# A nanobody interface on a bacterial four-helix bundle protein

The surface that this nanobody covers on its target, a bacterial four-helix bundle protein, consists of two helical stretches and the loop between them. One stretch presents charged side chains and leucines, the other aromatic rings and a lysine, while the loop exposes a tyrosine, serines and backbone groups.

Target sequence: MKNFIHKKLVSERWFKLRFCEQMANIGAEIGRAINWRKRKNYEYSAKAVERALELLYLTIEDSKNRKHLKELTRLRELLIDYFYFDNVYGSSDEFWEKYFFAFNYAARNN

Starting binder: DVQLQASGGGSVQAGGSLRLSCVASQNNFDLGLAGWYRQVPGSQRERVALIFFGVTDYAGSVEGRFTISRDNAKNSIYLQMNNLKPEDSAVYYCRASDGGDYWGQGTQVTVSS

Here is the predicted structure of the unmutated complex.
């Protein structure tokens, strides 16, 4: 997925991806956000988080993912807690790497 | 109307073990996002363990000694605490999220030297 300039076109192409591919792309953005934060580039980190949440919104709206809705909405809560609030749930960089690893593996295994 | 009931606390000597339990009052309550937290008076509540749809994470101070687990058939989450230390003494609270954020009432763990 290379171009998100036109929201309607982006959502149509996004809905054609398998669930694991959608999650892998979200995970790539979260990985970028974590790496930029470690390098103290908070502007680039924030942009990567915003993109991840936009992709997650599309993933929640995708009707094929209805059986995953509870997981997806709680994922959104955890990400927002971690990046924008006080990390009350207590997630970590290592947690996010472990969580998205399975999706990255499944998406490459075509 | 969901309630979480925490139990299994008590007094134990250093090096001992305890298993905490947390039971949700409704059978169809989703325990996909749950955790254990602890608090010593005068301190902030800290995360001990988190479970999210098959992925677990632990505070560094308990890694390798504590294990969170979930039993959906019993509508429960557990914290197995091994090799307990005096610094593990605290009130332990379970937490779960399913359309709302729910906390157990806490269970006291006291580890003596």
């Amino acid at each position: 997925m290379k171009n998100f300039i036109h929201k309607k076109l982006v959502s149509e192409r996004w809905f054609k991806l398998r669930f694991c591919e959608q999650m892998a792309n979200i995970g790539a953005e979260i990985g970028r956000a974590i790496n930029w934060r470690k390098r103290k580039n908070y502007e680039y980190s924030a942009k990567a988080v915003e993109r991840a949440l936009e992709l997650l919104y599309l993933t929640i709206e995708d009707s094929k993912n209805r059986k995953h809705l509870k997981e997806l909405t709680r994922l959104r809560e955890l990400l927002i807690d971690y990046f924008y609030f006080d990390n009350v749930y207590g997630s970590s960089d290592e947690f996010w790497e472990k969580y998205f690893f399975a999706f990255n593996y499944a998406a490459r295994n075509n | 109307d969901v309630q979480l009931q925490a139990s299994g606390g008590g007094s134990v000597q250093a090096g001992g073990s305890l298993r905490l339990s947390c039971v949700a009052s409704q059978n169809n309550f989703d325990l996909g996002l749950a955790g254990w937290y602890r608090q010593v008076p005068g301190s902030q509540r800290e995360r001990v363990a988190l479970i999210f749809f098959g992925v677990t994470d632990y505070a560094g101070s308990v890694e390798g000694r504590f294990t969170i687990s979930r039993d959906n058939a019993k509508n429960s989450i557990y914290l197995q605490m091994n090799n307990l230390k005096p610094e593990d003494s605290a009130v332990y609270y379970c937490r779960a999220s399913d359309g709302g954020d729910y906390w157990g009432q806490g269970t006291q763990v006291t580890v003596s030297s």

Every structure and binding outcome described here is computed, not measured. Residues are numbered sequentially along each chain, not by an antibody scheme. Each mutant is made from, and compared with, the best design so far, called the baseline.

## Gly54→Asp + Ser97→Asp

The binder's Gly54, in CDR2, has no lasting target contact, while the backbone of Ser97, in CDR3, hydrogen-bonds to target Arg74. With both aspartates introduced, predicted affinity falls, and the starting design remains the baseline. Asp54 finds no partner, and Asp97 adds a hydrogen bond to target Tyr89. Burying new charge may outweigh that bond, but neither replacement is tested alone.

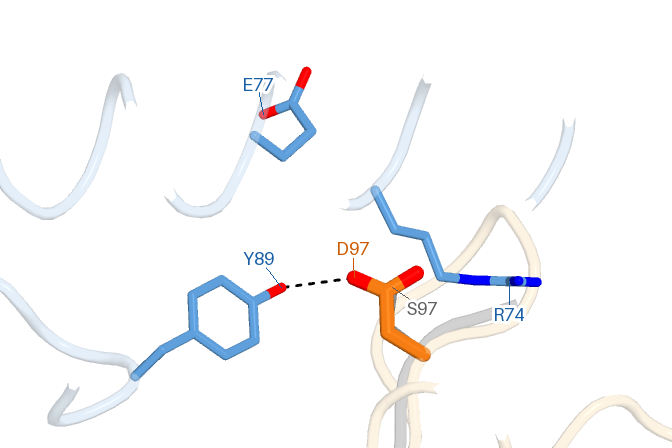
Ser97→Asp is shown with the old side chain in gray, the new one in orange, and target Arg74, Glu77 and Tyr89 in blue. Only one of the repeated predictions is pictured each time, with dashes for its possible hydrogen bonds; the description keeps to bonds found in a majority of the models.

## Val55→Thr + Ser97→Asn

The binder's Val55, in CDR2, rests against target Phe95, Lys98 and Tyr99, and Ser97 has its backbone bond to target Arg74. What follows from replacing both is a large predicted enhancement of binding, and this mutant becomes the baseline. Thr55 keeps the same neighbors, while Asn97 adds hydrogen bonds to target Glu77 and Tyr89. A neutral amide plausibly suits this acidic neighborhood, and threonine a partly exposed edge, though their contributions cannot be separated.

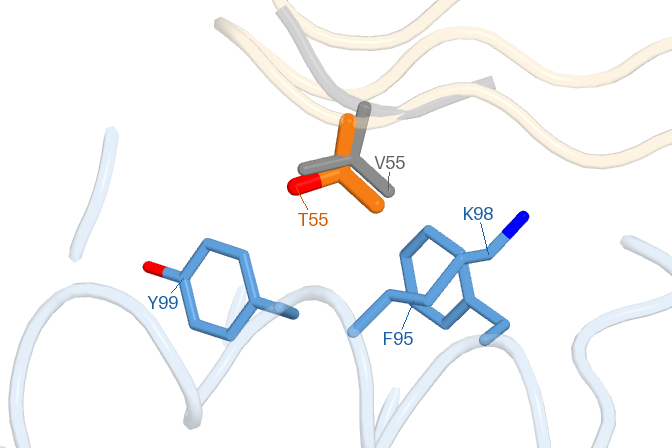
Val55→Thr is shown beside target Phe95, Lys98 and Tyr99.

## Leu50→Lys + Thr55→Gln

In CDR2, Leu50 touches target Ser91 and Phe95, and Thr55 meets target Phe95, Lys98 and Tyr99. In the modelled complex, this mutant binds far less favorably than the baseline and is discarded. Lys50 hydrogen-bonds to target Ser91 and Gln55 keeps threonine's neighbors, but binder Thr56 loses its backbone bond to target Lys98. A partly buried charge or a longer side chain may displace CDR2.

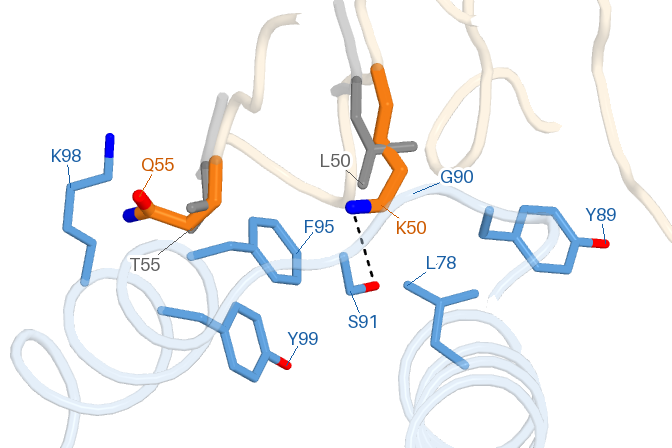
Leu50→Lys + Thr55→Gln appears among target residues including Tyr89, Ser91, Phe95 and Lys98.

## Thr56→Glu + Arg95→Tyr

The binder's Thr56 bonds through its backbone to target Lys98. Its Arg95, in CDR3, hydrogen-bonds to the target's Val88 backbone and lies against Tyr89. Relative to the baseline, which stays, the mutant is predicted to bind far worse. No reliable arrangement of the complex emerges, so losing arginine's hold on the target loop is only a possible cause.

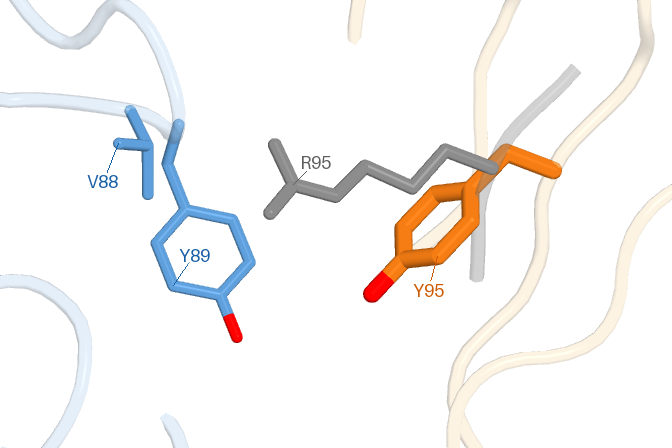
Arg95→Tyr is drawn with target Val88 and Tyr89.

## Phe53→Tyr

Phe53, in CDR2, leans on target Glu71. Relative to the baseline, the tyrosine mutant is predicted to bind better, and it is carried forward. Tyr53 preserves that packing and hydrogen-bonds to the target's Glu71 backbone and Arg74, although binder Asn97 releases target Glu77. The added hydroxyl probably lets an already well-placed ring engage the polar groups around it.

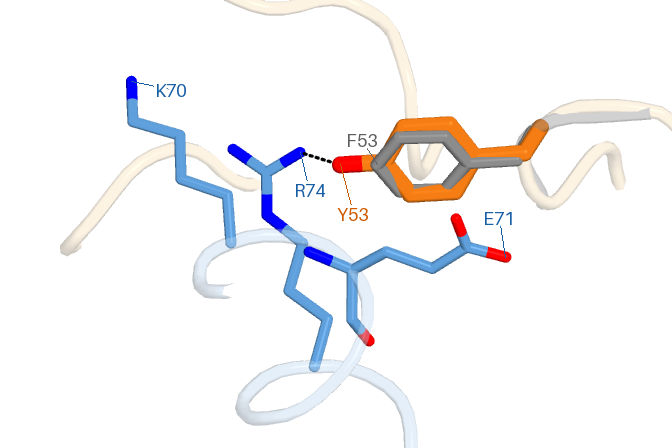
Phe53→Tyr is shown beside target Lys70, Glu71 and Arg74.

## Asp101→Asn

Asp101, in CDR3, only grazes target Tyr89. The prediction for this replacement registers essentially no change from the baseline, and it is not kept. Asn101 hydrogen-bonds to that tyrosine, but a peripheral bond may do little more than replace one to water.

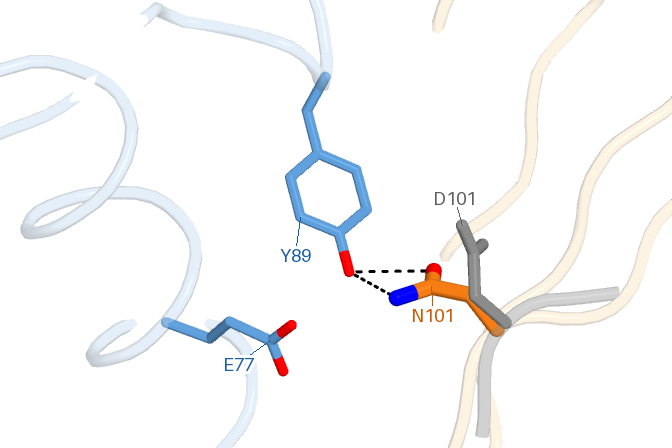
Asp101→Asn appears with target Glu77 and Tyr89.

## Asp30→Trp

Asp30, in CDR1, lies against target Lys70 and Arg74 and forms a salt bridge with the latter. With tryptophan introduced, computed affinity falls, so aspartate stays. Trp30 covers these residues and target Glu71, but the bridge disappears, as does binder Asn97's backbone bond to target Arg74. Broader packing seems a poor substitute for complementary charge.

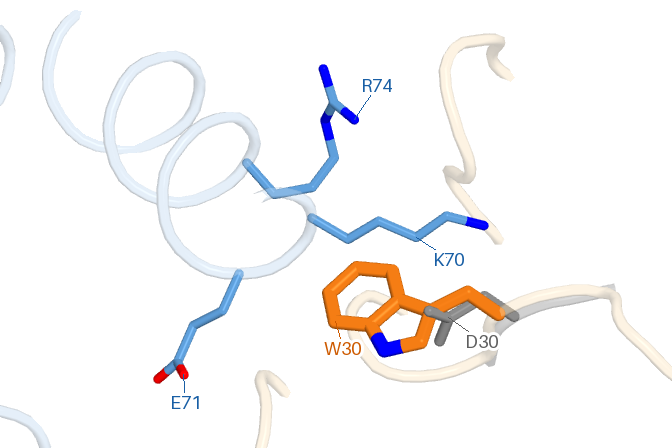
Asp30→Trp is drawn with target Lys70, Glu71 and Arg74.

## Tyr53→Glu

The binder's Tyr53 hydrogen-bonds to the target's Glu71 backbone and Arg74. The predicted consequence of changing it to glutamate is impaired binding, and tyrosine is retained. Glu53 lacks those bonds and sits close to target Glu71, where like charges probably repel.

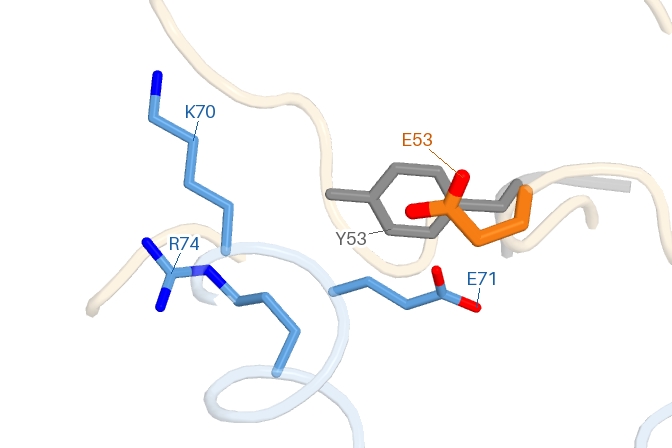
Tyr53→Glu is shown beside target Lys70, Glu71 and Arg74.

## Asp57→Glu + Asn97→Phe + Asp98→His

In CDR2, Asp57 hydrogen-bonds to target Ser92, touches Phe95 and pairs with Lys98. In CDR3, Asn97 bonds to target Arg74 and Tyr89, and Asp98 forms salt bridges with target Lys70 and Arg74. In the computed complex, the triple mutant binds far less favorably than the baseline and is dropped. Its placement is too uncertain to assign contacts, though disturbing several polar attachments together is a plausible cause.

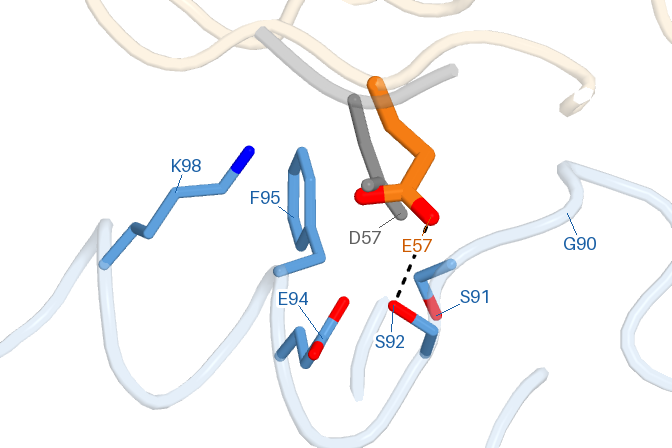
Asp57→Glu appears among target residues including Ser92, Glu94, Phe95 and Lys98.

## Thr55→Met

The binder's Thr55 sits against target Phe95, Lys98 and Tyr99. The upshot for methionine is that predicted binding deteriorates, leaving the baseline unchanged. Met55 reaches the same residues, but binder Phe52 loses touch with target Glu71, and binder Tyr53 loses its bond to that residue's backbone. The longer side chain may push neighboring CDR2 residues out of place.

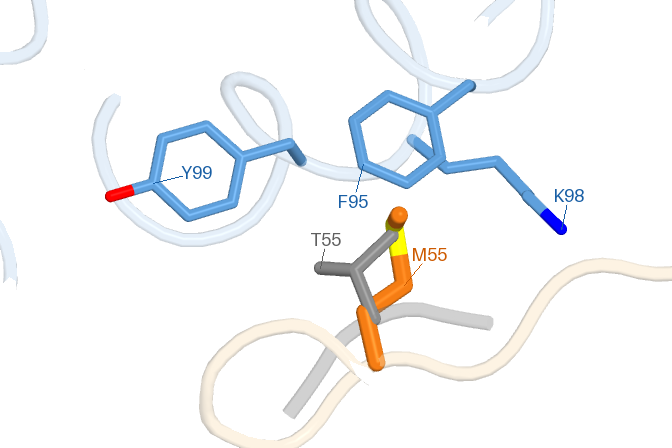
Thr55→Met is drawn with target Phe95, Lys98 and Tyr99.

## Phe29→Leu + Tyr53→Phe + Thr55→Val

Phe29, in CDR1, makes no persistent target contact, whereas binder Tyr53 bonds to target Glu71 and Arg74, and binder Thr55 adjoins target Phe95, Lys98 and Tyr99. Relative to the baseline, this mutant is expected to bind far worse and is set aside. Leu29 remains unengaged, Val55 packs as threonine does, and Phe53 loses tyrosine's hydrogen bonds. Removing the hydroxyls probably matters, although Leu29 could also alter the shape of CDR1.

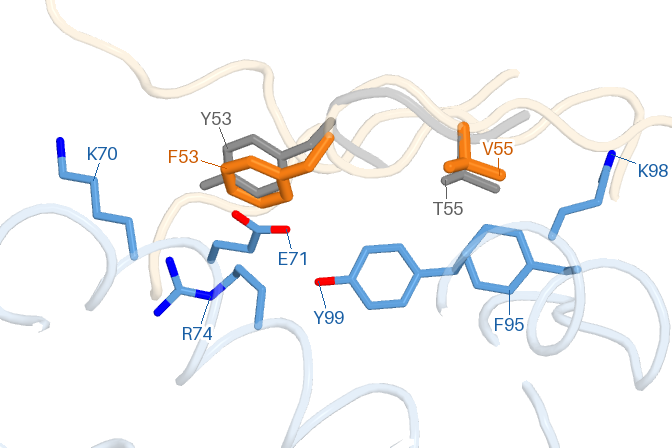
Tyr53→Phe + Thr55→Val is shown with target Lys70, Glu71, Arg74, Phe95, Lys98 and Tyr99.

## Thr56→Gly

The binder's Thr56 engages target Lys98 through its backbone alone. Glycine marks a predicted regression from the baseline and is not adopted. The backbone bond survives, but the salt bridge from binder Asp57 to target Lys98 is lost, as are bonds from binder Tyr37 and Tyr53 to the target backbone. Glycine's flexibility may loosen CDR2.

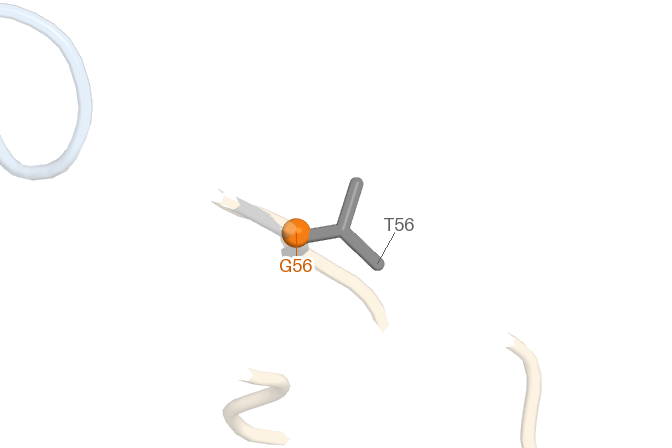
Thr56→Gly is shown with no target residue near enough to draw.

## Phe52→Val

Phe52, in CDR2, spans both helical stretches, touching target Glu71, Arg74, Leu75, Leu78, Phe95 and Tyr99. With valine introduced, predicted affinity falls sharply, and the baseline stands. Val52 reaches only target Leu78 and Phe95, so it is probably too short to fill this largely hydrophobic hollow.

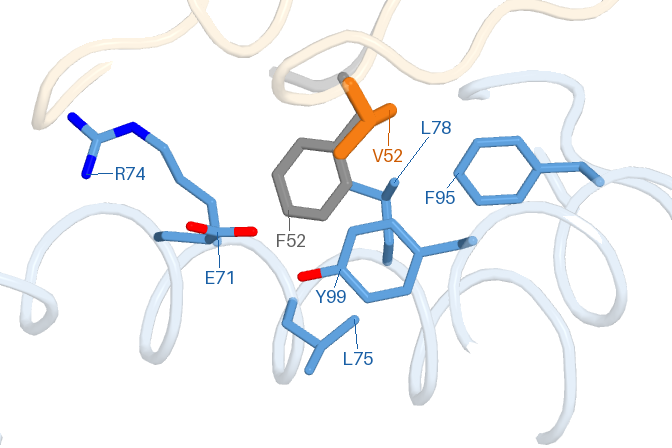
Phe52→Val appears with target Glu71, Arg74, Leu75, Leu78, Phe95 and Tyr99.

## Thr56→Gly + Asn97→His + Asp98→Glu

The binder's Thr56 bonds to target Lys98, its Asn97 to target Arg74 and Tyr89, and its Asp98 pairs with target Lys70 and Arg74. What follows from these replacements is a predicted impairment, and none is kept. Glu98 preserves the salt bridges, while His97 rests on target Tyr89 without hydrogen-bonding to it. Since Gly56 is unfavorable alone, the other replacements need not be responsible.

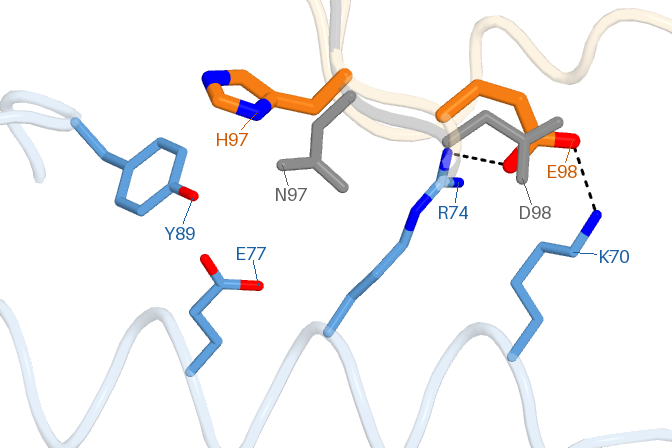
Asn97→His + Asp98→Glu is drawn with target Lys70, Arg74, Glu77 and Tyr89.

## Leu50→Met + Phe52→Asp

The binder's Leu50 contacts target Ser91 and Phe95, and its Phe52 occupies the hydrophobic hollow. When modelled with the target, this mutant binds far less favorably than the baseline and is discarded. No dependable binding geometry results. Placing a carboxylate among leucines and aromatic rings is probably costly, but the effect of Met50 is unknown.

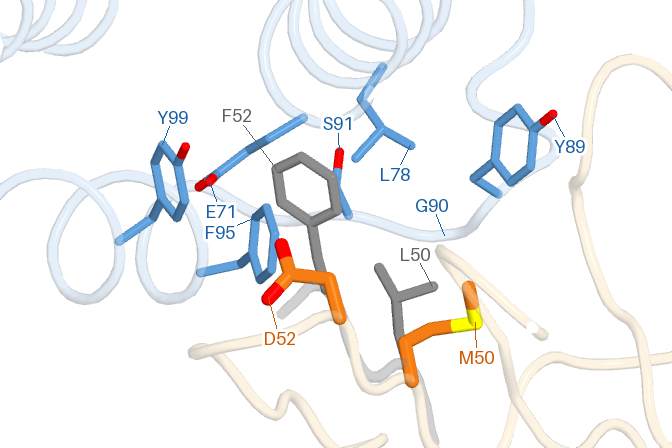
Leu50→Met + Phe52→Asp is laid onto the baseline's pose near target residues including Leu78, Ser91, Phe95 and Tyr99.

## Asp98→Ile

The binder's Asp98 pairs with the positive charges of target Lys70 and Arg74. The conclusion for isoleucine is that predicted binding deteriorates greatly, so aspartate remains. Ile98 merely brushes target Arg74, and binder Leu33 loses contact with that arginine. This basic patch appears to need an acidic partner.

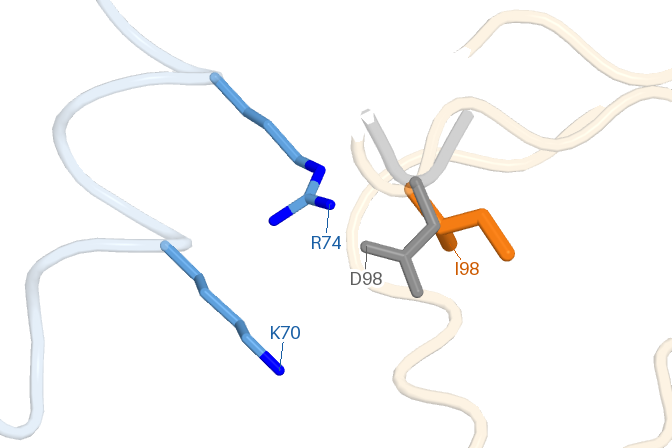
Asp98→Ile is shown beside target Lys70 and Arg74.

## Asp101→Gly

The binder's Asp101 makes only marginal contact with target Tyr89. Relative to the baseline, which is retained, the glycine mutant is predicted to bind about equally. Gly101 is similarly detached, suggesting that the aspartate contributes little. Changes elsewhere may cancel: binder Asn97 regains target Glu77, for example, while binder Asp98 loses its bridge to target Lys70.

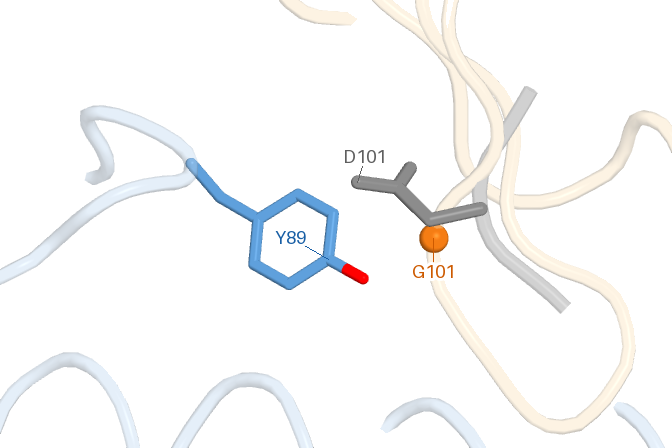
Asp101→Gly appears with target Tyr89.

## Leu33→Glu + Phe52→Leu

Leu33, in CDR1, nestles against target Arg74, Leu78 and Tyr89, next to the hollow holding binder Phe52. This pair registers a large predicted regression from the baseline and is dropped. The binder cannot be placed with confidence, so its contacts offer no explanation. Burying Glu33 could be costly, but this mutant does not separate the replacements.

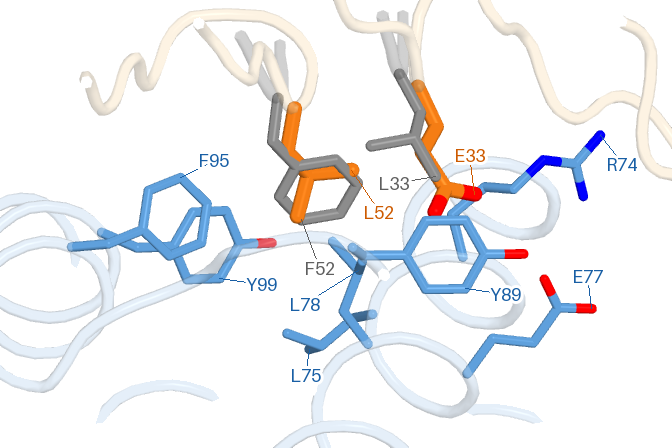
Leu33→Glu + Phe52→Leu is drawn among target residues including Arg74, Leu78, Tyr89 and Phe95.

## Phe52→Leu + Thr56→Ile + Asp101→Asn

The binder's Phe52 fills the hollow, its Thr56 bonds to target Lys98, and its Asp101 skims target Tyr89. With the three replacements introduced, predicted affinity rises, and the mutant becomes the baseline. Leu52 gives up target Glu71 and Arg74 but keeps the hydrophobic contacts and reaches target Trp96. Ile56 retains the backbone bond, and Asn101 hydrogen-bonds to target Glu77 and Tyr89.

Leucine may fit the hollow more closely, and β-branched isoleucine may steady CDR2. Asn101 alone makes little difference, but the credit here cannot be divided. Leucine's acceptance also points to Glu33 as the likelier liability in the preceding mutant.

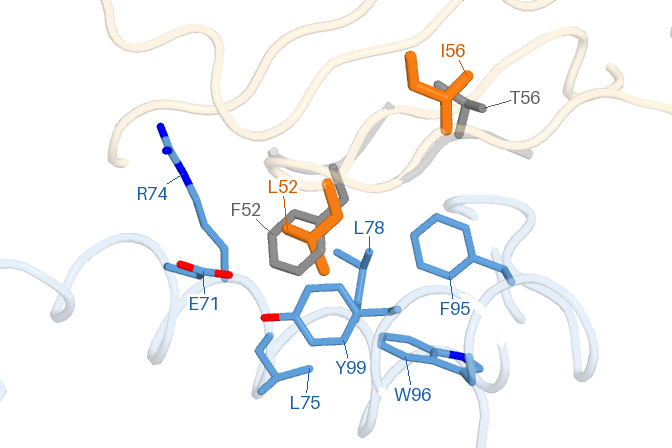
Phe52→Leu + Thr56→Ile is shown among target residues including Leu75, Leu78, Phe95, Trp96 and Tyr99.

## The resulting design

The best design overall carries Phe52→Leu + Phe53→Tyr + Val55→Thr + Thr56→Ile + Ser97→Asn + Asp101→Asn. Its interface is modelled with confidence, and it is predicted to bind far better than the starting binder.

Final sequence: DVQLQASGGGSVQAGGSLRLSCVASQNNFDLGLAGWYRQVPGSQRERVALILYGTIDYAGSVEGRFTISRDNAKNSIYLQMNNLKPEDSAVYYCRANDGGNYWGQGTQVTVSS

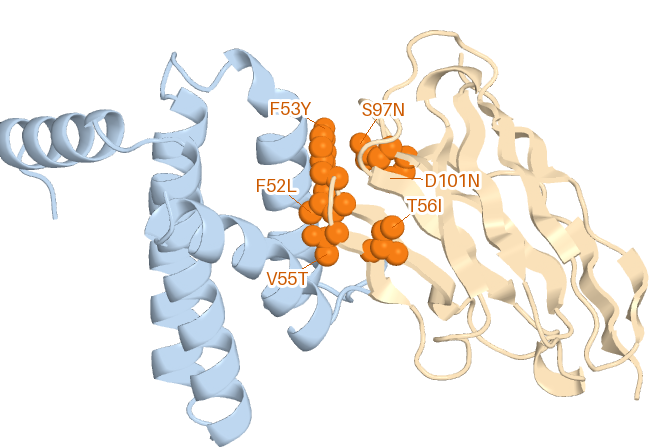
The whole final complex is shown with the target in pale blue, the binder in pale orange, and side chains that differ from the start as orange spheres.

## What this target wants from a binder

The predictions favor a hydrophobic center with a closely matched polar rim. Binder position 52 needs a substantial nonpolar side chain, leucine or phenylalanine, against target Leu75, Leu78, Phe95 and Tyr99. Binder Leu33 and Leu50 flank it, although their replacements are tested only in combination.

On the rim, the models favor acidic residues at binder positions 30 and 98, facing target Lys70 and Arg74, and tyrosine at binder position 53, bonding to target Glu71 and Arg74. Compact Thr55 and neutral Asn97 are favored as a pair, and position 56 accepts threonine or isoleucine. The best design also retains Asp57 against target Ser92 and Lys98, while its Arg95 and framework Tyr37 and Arg47 hold the backbone of the target loop. Binder position 101 is tolerant.

The predictions argue against shrinking binder position 52 to valine, putting charge in or beside the hydrophobic center, placing an acid next to target Glu71, lengthening binder position 55, using glycine at 56, or exchanging the acids at 30 and 98 for hydrophobic residues.